# Design review: a nanobody against an MmcQ/YjbR family protein

The target is an MmcQ/YjbR family DNA-binding protein from Alphaproteobacteria, and the chain used here may be only one domain of it. The binder is a nanobody, a single antibody domain that reaches its target mainly through three loops, CDR1 to CDR3. Residues are numbered sequentially along each chain.

Target sequence: MVTEGAFRTAVLSLPHVTEAPHFDRLAYRRRIIFASLAADGASANLLLPAQRQLELIARFPQALQRVANKWGSRGWTSVNLKAVELGDIEYLLKIAFEHAA

Starting binder sequence: QVQLVESGGGSVQAGGSLRLSCAASGVLDDSDIMGWFRQAPGKQREFVAAINIDDGGTYYADSVKGRFTITRDNAKNTMYLQMDSLKPEDTAVYYCNAGDYYYDRDDVDYWGQGTQVTVSS

Structure prediction before any mutation:
């Protein structure tokens, strides 16, 4: 389980990442938005490389799923923060961060 | 080129209702969301409500849930915000937006001119 605070600490520890409100969420940007946090702090969205998305979902099948619209097939992935450990989030955030270079 | 035009603002007493409209001129091919933001004097612009153009999903700020309803008429490229049970703290300039929910691409981000909503106690 990853709390809202732990998620925010992990993503903001990455170089040059900024946080700003974006519609109903908090969004995290490098060059582009690559992550966002739901208002209730229970889930996050991550932009993963499309060629890795399905294998990463297979690794974390209780926590990861494709976002349910056209952006899902482009790599946007929903994460249930109650179903992952901090090390897993740090791993996934690094992938999304490197993808957003 | 897309232009967004708001209408329906005005003054009401607390507990009253207003309906805002936002008409889009032009094609919203690359935008995936339309929404409403508001800005009170001396405060930062804040999110109010949004509707996904493709799937019709709706999103609301906690401060307006249960009181405001966003809808969209796809045929007319027009979005509506029904505002019920209005409170003095809802007083603000309301801006229509079309943009990008997952990314924040500038070339698909459009803003209207704003319409004033004033709620008297």
């Amino acid at each position: 389980m990853v709390t809202e605070g732990a998620f925010r600490t992990a993503v903001l520890s990455l170089p040059h990442v900024t946080e700003a409100p974006h519609f109903d969420r908090l969004a995290y940007r490098r060059r582009i938005i690559f992550a966002s946090l739901a208002a209730d702090g229970a889930s996050a969205n991550l932009l993963l490389p499309a060629q890795r998305q399905l294998e990463l979902i297979a690794r974390f099948p209780q926590a990861l799923q494709r976002v349910a619209n056209k952006w899902g097939s482009r790599g946007w992935t929903s994460v249930n923060l109650k179903a992952v450990e901090l090390g897993d989030i740090e791993y996934l955030l690094k992938i999304a961060f490197e993808h957003a270079a | 080129q897309v232009q967004l035009v708001e209408s329906g603002g005005g003054s009401v007493q607390a507990g009253g209702s207003l309906r805002l409209s936002c008409a889009a001129s032009g094609v919203l091919d690359d935008s995936d969301i339309m929404g409403w933001f508001r800005q009170a004097p001396g405060k930062q612009r804040e999110f109010v409500a949004a509707i996904n153009i493709d799937d019709g999903g709706t999103y609301y700020a906690d401060s307006v849930k249960g009181r405001f309803t966003i809808t969209r008429d796809n045929a007319k490229n027009t979005m509506y915000l029904q505002m019920d049970s209005l409170k003095p703290e809802d007083t603000a300039v309301y801006y229509c937006n079309a943009g990008d929910y997952y990314y924040d691409r500038d070339d698909v981000d459009y803003w209207g001119q704003g319409t004033q909503v004033t709620v008297s106690s």

The site combines greasy and charged surface. Phe23 and Asp24 sit in a loop beside strand residues His22 and Arg25. Trp71 lies on a helix with Lys70 and Arg74, near Trp76 on a strand. Asn45, Val67 and Asn69 line one side, and the loop residues Arg31, Ile32 and Ile33 another. Basic residues outnumber the single acid, Asp24.

In the starting design, CDR3 does most of the work. Tyr101 reaches Phe23, Asp24 and Arg25, while Tyr102 and Tyr103 cover the two tryptophans. CDR1, CDR2 and two framework phenylalanines gather around Phe23 and Asp24.

The structures and the binding outcomes alike are computed, not measured; they are plausible, but they remain predictions.

## 1. Ile33Thr with Tyr103Arg

Per the model, Ile33Thr with Tyr103Arg probably leaves recognition of the target intact, so the parent stays as it is. In CDR1, Thr33 still touches the target's Phe23, as Ile33 does. In CDR3, Tyr103 contacts Leu47, Trp71 and Trp76 and hydrogen-bonds to Trp76 and, through its backbone, His22. Arg103 keeps only Trp71 and sits near the like-charged Arg74. The contacts don't explain why so much can be lost at so little predicted cost.

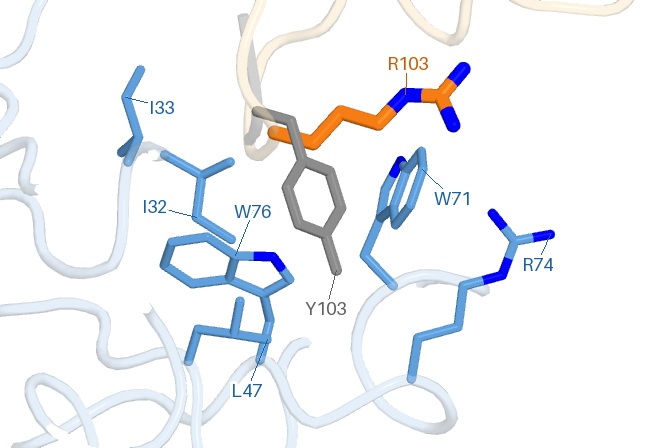
Tyr103Arg in close-up, with the old side chain in gray, the new one in orange and target residues Ile32, Ile33, Leu47, Trp71, Arg74 and Trp76 in blue. Here and below, any dashes link polar atoms that lie close in one sampled model; only those that persist from model to model count as bonds in the text.

## 2. Asn52Val with Tyr102Ser

Probably, Asn52Val with Tyr102Ser leaves the binder binding the target far less tightly, and the parent is kept. Asn52, in CDR2, only grazes the target's Asn69. Tyr102, in CDR3, lies against Val67, Trp71 and Trp76 and hydrogen-bonds to Asn69. The model finds no reliable placement for the new pair. Serine has no ring to cover the tryptophans, a likely reason for the drop, though the two substitutions are not separated.

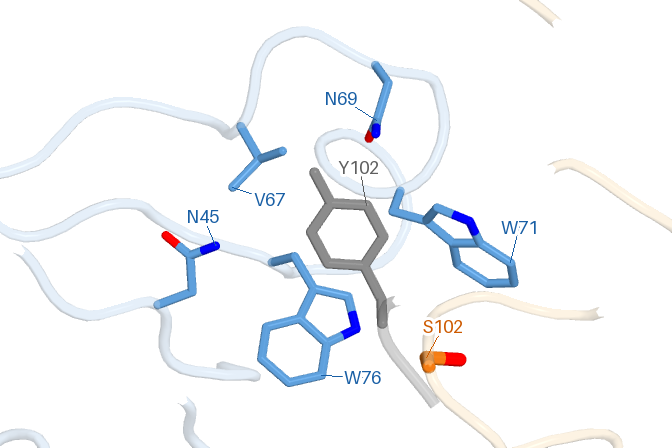
Tyr102Ser in close-up, with target residues Asn45, Val67, Asn69, Trp71 and Trp76.

## 3. Tyr59Leu with Asn97Thr

Assuming the binder acquires Tyr59Leu and Asn97Thr, the complex with the target is predicted to be much less stable. The parent stands. Tyr59, in CDR2, rests on the target's Asp24, and Asn97, at the start of CDR3, lightly meets Phe23. With both changed, the model cannot settle the complex with confidence. Leucine offers the acidic Asp24 no polar group, which may contribute, but the pair leaves the blame undivided.

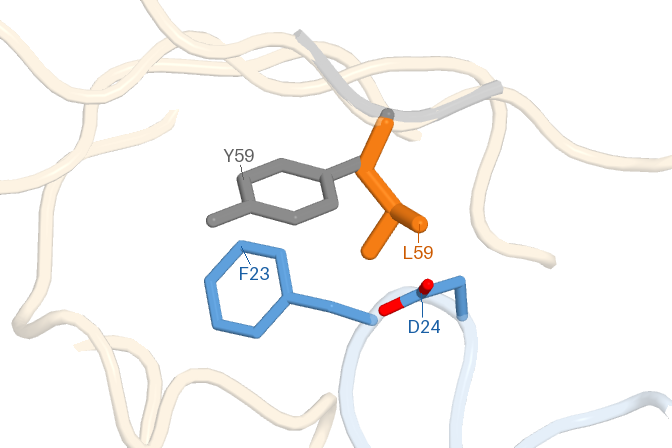
Tyr59Leu in close-up, the variant laid onto the earlier design's pose, with target residues Phe23 and Asp24.

## 4. Tyr101Leu with Asp104Glu

In terms of binding the target, Tyr101Leu with Asp104Glu presumably makes the binder far inferior to the parent, which is retained. Both positions are in CDR3. Tyr101 contacts the target's Phe23, Asp24 and Arg25, hydrogen-bonds to Asp24, and uses its backbone to bond His22. Asp104 forms a salt bridge with Arg29 and touches Ile33. No trustworthy pose emerges for the candidate. Leucine lacks tyrosine's ring and hydroxyl, while glutamate keeps the acid's charge; that makes position 101 the likelier weak point, but does not prove it.

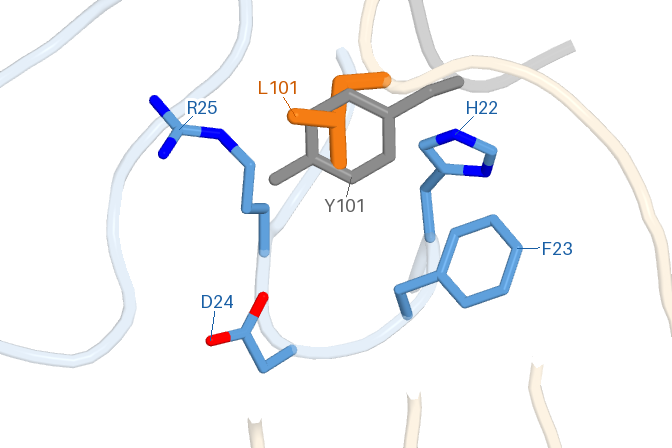
Tyr101Leu in close-up, with target residues His22, Phe23, Asp24 and Arg25.

## 5. Tyr103Met with Asp104Ile

The Tyr103Met, Asp104Ile variant looks like a much worse binder than the parent by prediction, and it is not carried forward. In the parent, Tyr103 contacts Leu47, Trp71 and Trp76 on the target, and its neighbor Asp104 pairs with Arg29. The new combination has no dependable modelled pose. Isoleucine cannot replace the negative charge facing Arg29, a plausible source of the loss, although methionine's share remains unknown.

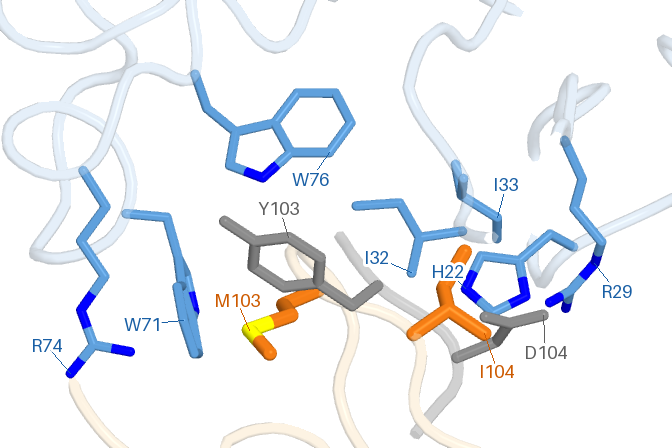
Tyr103Met and Asp104Ile in close-up, the variant laid onto the earlier design's pose, with target residues His22, Arg29, Ile32, Ile33, Trp71, Arg74 and Trp76.

## 6. Asp100Ser

If Asp100Ser is applied to the binder, binding is predicted to go up, and this candidate becomes the parent. Residue 100 sits early in CDR3, where its backbone hydrogen-bonds to the target's His22. That bond survives, since it does not depend on the side chain. Elsewhere, the binder's Tyr102 gains contact with Asn45. This is a single substitution, so the predicted gain belongs to it, but one added contact is a thin explanation.

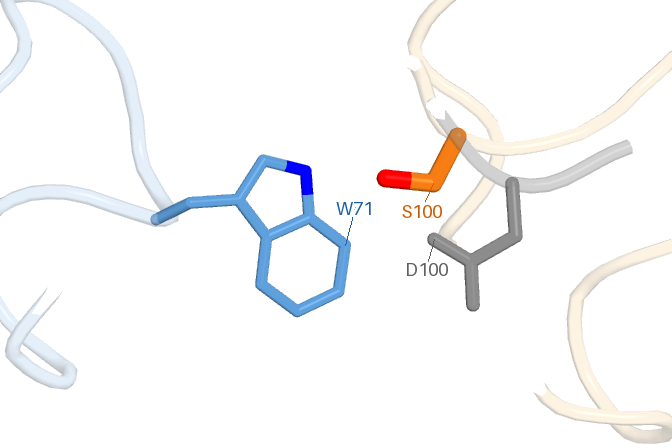
Asp100Ser in close-up, with target residue Trp71.

## 7. Gly57Lys with Tyr103Pro

Per the model, Gly57Lys with Tyr103Pro probably leaves recognition of the target intact, so the parent does not change. Residue 57, in CDR2, has no steady target contact in either form. In CDR3, Tyr103 gives up its contact with Trp71 and its bonds to His22 and Trp76; Pro103 touches Ile33 and Trp76 and bonds Trp76 through its backbone. The binder's Asp104 switches its salt bridge from Arg29 to Arg74. New contacts replacing old ones may account for the even result.

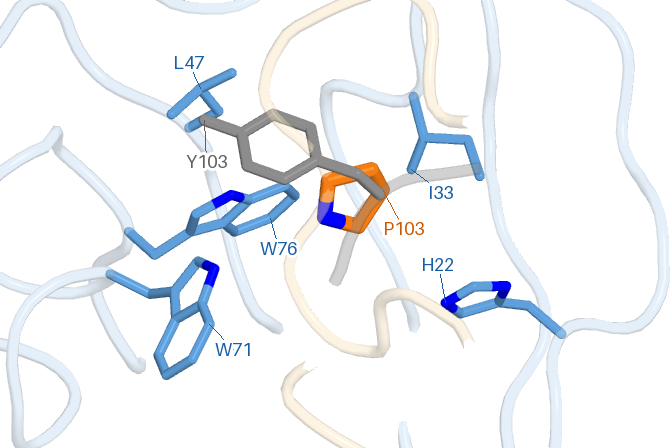
Tyr103Pro in close-up, with target residues His22, Ile33, Leu47, Trp71 and Trp76.

## 8. Tyr102Lys

Probably, Tyr102Lys leaves the binder binding the target far less tightly, and the parent is kept. Tyr102 lies in CDR3 against the target's Asn45, Val67, Trp71 and Trp76. With lysine there, the model no longer gives a confident complex. Nothing else changes, so the large predicted loss belongs to this position. The likely reason is that lysine brings a positive charge and no ring to a largely greasy, aromatic patch.

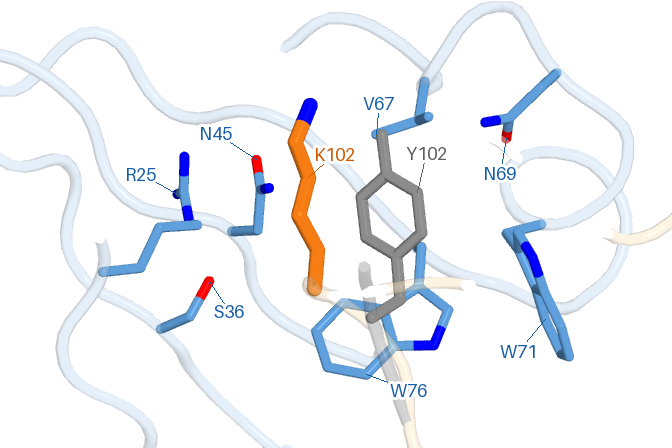
Tyr102Lys in close-up, with target residues Arg25, Ser36, Asn45, Val67, Asn69, Trp71 and Trp76.

## 9. Tyr103Pro with Arg105Glu

Assuming the binder acquires Tyr103Pro and Arg105Glu, the complex with the target is predicted to be more stable, and the candidate becomes the parent. Both residues are in CDR3. Pro103 gives up tyrosine's contacts with the tryptophans and only brushes Ile32 and Ile33. Arg105 sits near the target's like-charged Arg74, whereas Glu105 lies close to Arg31. The binder shifts: Tyr101 gains His22 and Trp71, while the backbone bonds from Asp29 to Lys70 and from Ser100 to His22 disappear. Exchanging a positive charge for a negative one on this basic surface is a reasonable explanation, but the pair is not separated.

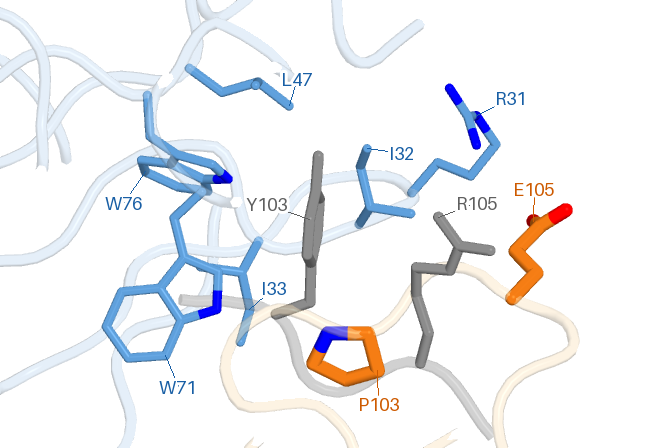
Tyr103Pro and Arg105Glu in close-up, with target residues Arg31, Ile32, Ile33, Leu47, Trp71 and Trp76.

## 10. Ile53Leu

In terms of binding the target, Ile53Leu presumably makes the binder on par with the parent, which stays in place. Residue 53 is in CDR2 and has no steady contact with the target before or after. The two side chains are also close in size and equally greasy, so a flat prediction is unsurprising.

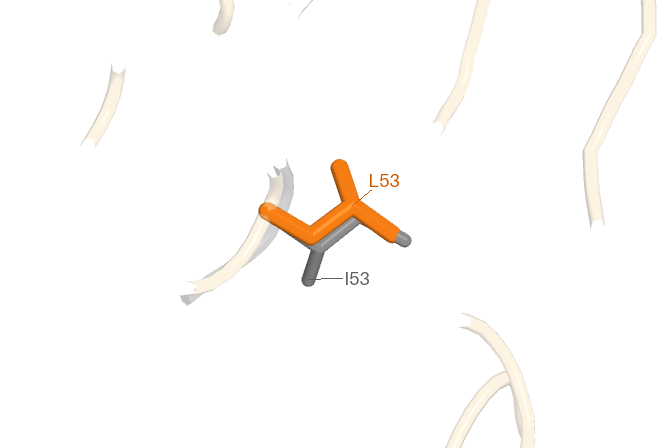
Ile53Leu in close-up, with no target residue close enough to be drawn.

## 11. Tyr59His with Tyr101His

The Tyr59His, Tyr101His variant looks like a much worse binder than the parent by prediction, and it is dropped. In CDR2, His59 still touches the target's Asp24. In CDR3, His101 bonds Asp24 and touches Arg25, but loses His22, Phe23 and Trp71. The pose moves, and Asp32 loses its hydrogen bond to Trp71 even as Asp30 gains a salt bridge with Lys70. Histidine's smaller ring may cover too little at position 101, though two residues change together.

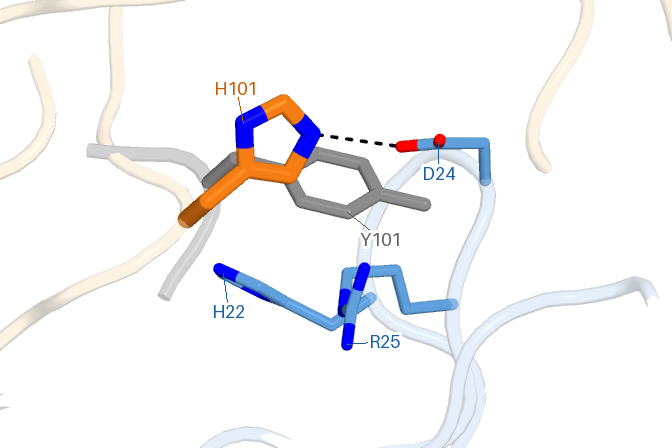
Tyr101His in close-up, the old binder laid onto the new pose, with target residues His22, Asp24 and Arg25.

## 12. Asp30Gly with Tyr59His

If Asp30Gly and Tyr59His are applied to the binder, binding is predicted to go down, so the parent remains. Residue 30, in CDR1, has no steady target contact in either form. In CDR2, His59 stays on the target's Asp24 and adds a hydrogen bond to it. The pose shifts: Ser100 regains its backbone bond to His22, while Tyr101 loses contact with His22 and Trp71. These contacts do not account for the predicted decline.

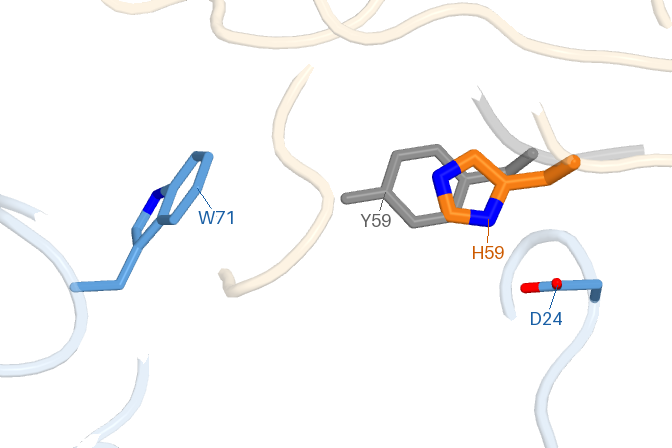
Tyr59His in close-up, with target residues Asp24 and Trp71.

## 13. Asp109Ser

Per the model, Asp109Ser probably impairs recognition of the target, and the parent is unchanged. Residue 109 sits late in CDR3 and has no steady target contact as either aspartate or serine. Its effect must therefore be indirect. Tyr101 trades contacts with His22 and Trp71 for one with Asp24, and Tyr102 trades Ile33 for Val67. Those exchanges look roughly even, so the cause of the predicted loss stays open.

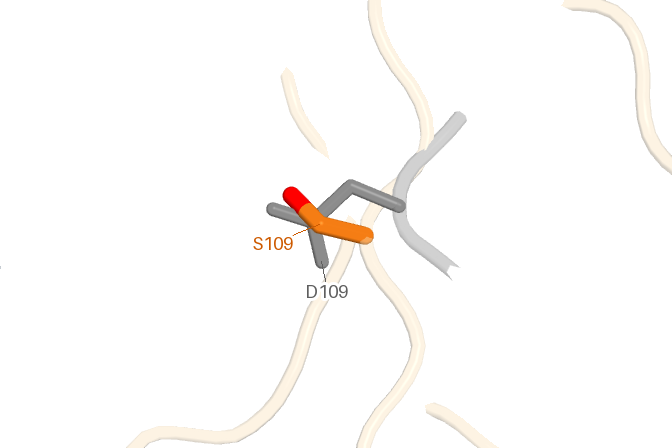
Asp109Ser in close-up, with no target residue close enough to be drawn.

## 14. Tyr59His with Asp107Ser

Probably, Tyr59His with Asp107Ser leaves the binder binding the target more tightly, and this candidate becomes the parent. In CDR2, His59 keeps its contact with the target's Asp24 and gains a hydrogen bond to it. Residue 107, in CDR3, touches nothing on the target in either form. With the shifted pose, Ser100 bonds His22 through its backbone and Pro103 meets His22. A polar ring suits Asp24, but the same histidine is predicted to do worse alongside Gly30, so its own contribution is unresolved.

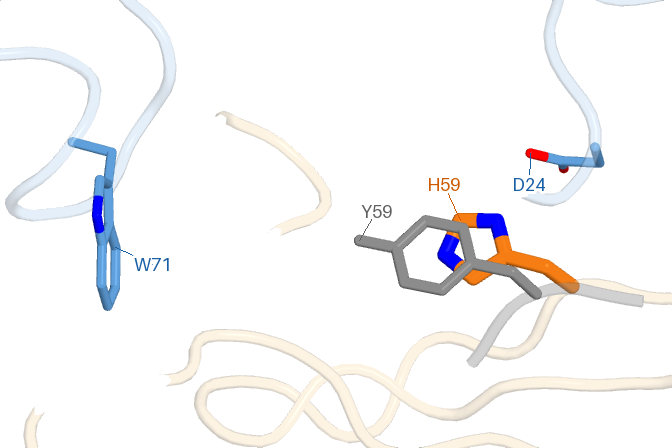
Tyr59His in close-up, with target residues Asp24 and Trp71.

## 15. Tyr101Lys

Assuming the binder acquires Tyr101Lys, the complex with the target is predicted to be much less stable, and the parent stays. Tyr101, in CDR3, contacts the target's Phe23 and Arg25, bonds Asp24, and bonds His22 through its backbone. Lys101 merely skims His22. New contacts from Asn97 to Phe23 and from Ser100 to Trp71 do not compensate. This substitution stands alone, so the loss is its own; lysine has no ring to cover Phe23, which probably matters.

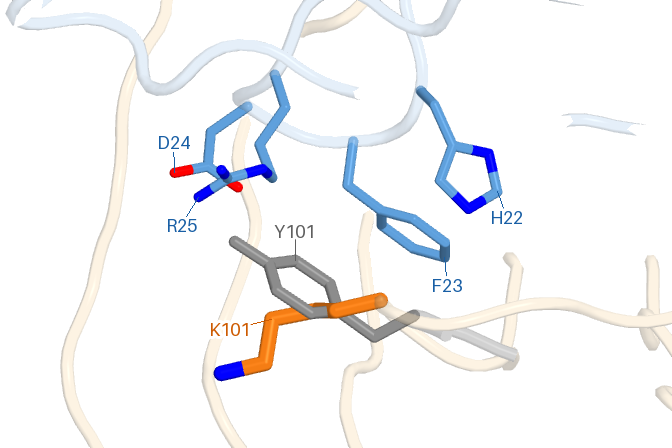
Tyr101Lys in close-up, with target residues His22, Phe23, Asp24 and Arg25.

## 16. Ala50Val with Tyr102Glu

In terms of binding the target, Ala50Val with Tyr102Glu presumably makes the binder far inferior to the parent, which is kept. In CDR2, Val50 holds on to the target's Phe23 and adds Asp24. In CDR3, Glu102 stays near Trp71 and Trp76 and bonds Asn45, but loses Val67. Contact is therefore largely preserved, yet the predicted drop is large. A charged side chain against two tryptophans is a likely cause, with valine's part untested.

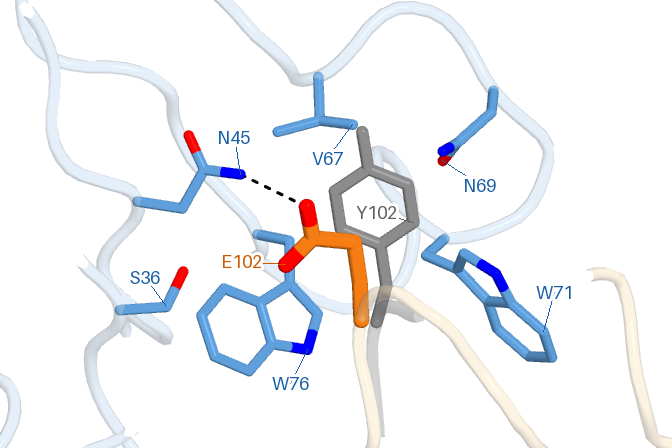
Tyr102Glu in close-up, with target residues Ser36, Asn45, Val67, Asn69, Trp71 and Trp76.

## 17. Tyr102Trp with Pro103Asp

The Tyr102Trp, Pro103Asp variant looks like a much worse binder than the parent by prediction, and it goes no further. Both residues are in CDR3. Trp102 keeps every contact tyrosine makes with the target: Val67, Trp71 and Trp76. Asp103 loses His22, Ile33 and Trp76 and moves onto Trp71, while the binder's Asp104 swaps Arg74 for Arg29. The visible losses are at position 103, where a charge replaces a greasy residue, but tryptophan is not cleared.

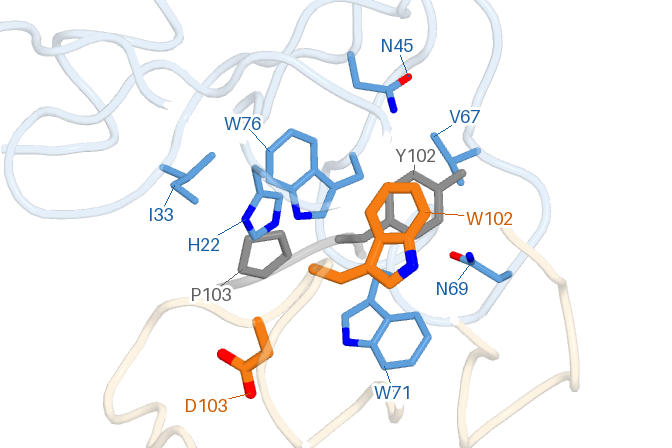
Tyr102Trp and Pro103Asp in close-up, with target residues His22, Ile33, Asn45, Val67, Asn69, Trp71 and Trp76.

## 18. Asp32Tyr with Asn97Arg

If Asp32Tyr and Asn97Arg are applied to the binder, binding is predicted to go down sharply, so the parent is retained. Asp32, in CDR1, lies against the target's Trp71; Tyr32 has no steady contact. Arg97, in CDR3, makes firmer contact with Phe23 than asparagine does. Together the substitutions remove an acid and add a base opposite a surface rich in arginine and lysine, which may explain the loss, though not how it divides.

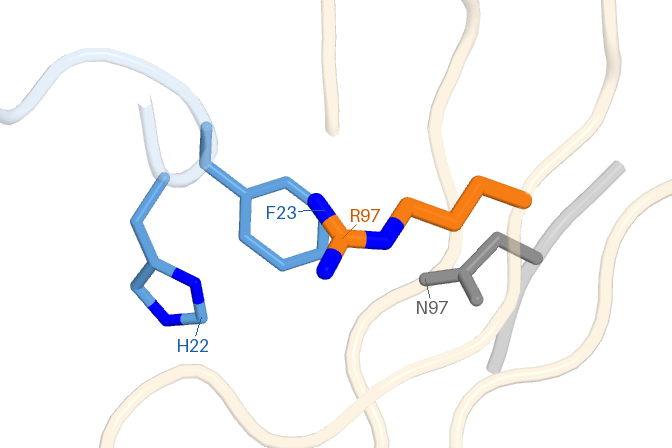
Asn97Arg in close-up, with target residues His22 and Phe23.

## The best design

The overall best is the candidate from section 14, carrying Tyr59His, Asp100Ser, Tyr103Pro, Arg105Glu and Asp107Ser. It is predicted to bind far better than the starting design, and its modelled interface is confident.

Best binder sequence: QVQLVESGGGSVQAGGSLRLSCAASGVLDDSDIMGWFRQAPGKQREFVAAINIDDGGTHYADSVKGRFTITRDNAKNTMYLQMDSLKPEDTAVYYCNAGSYYPDEDSVDYWGQGTQVTVSS

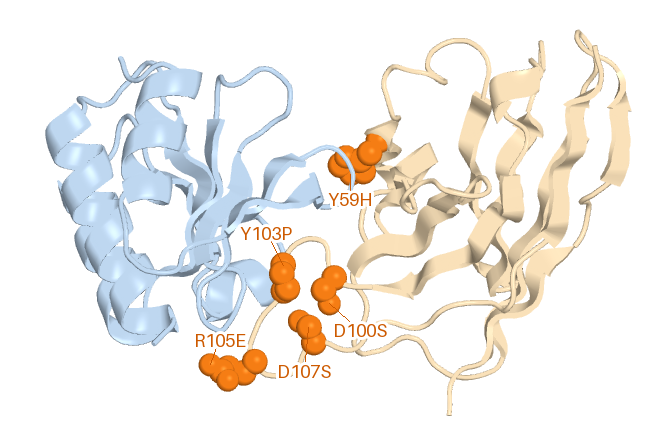
The whole complex, with the target in pale blue, the binder in pale orange and the side chains that differ from the start as orange spheres.

## What this target wants from a binder

The predictions favor a CDR3 built around two tyrosines. Tyr102 covers Val67, Trp71 and Trp76, and needs to be aromatic and uncharged: lysine alone is predicted to be very costly, and serine and glutamate fare as badly in pairs. Tryptophan keeps the contacts but remains unproven. Tyr101 serves Phe23, Asp24 and Arg25. Lysine alone fails there by prediction, as do the pairs containing leucine or histidine.

Around them, the predictions favor acids facing the target's basic residues. In the best model, Asp104 pairs with Arg74 and Glu105 with Arg31. Asp32, against Trp71, also looks worth keeping, though its replacement was tried only together with Asn97Arg. More acid is not always better: Ser100 is predicted to beat aspartate, while Asp109 is better left alone despite touching nothing.

Position 59 should offer Asp24 a polar partner. Histidine can do so, but its predicted outcome depends on what accompanies it. Position 103 is more forgiving: arginine and proline are both tolerated in some pairings, while the pairs with methionine or aspartate do badly.

The main things to avoid are charge at position 102, loss of the ring at 101, and added positive charge facing the arginines. Contact counts alone are a poor guide, since several candidates keep or gain contacts and are still predicted to bind worse.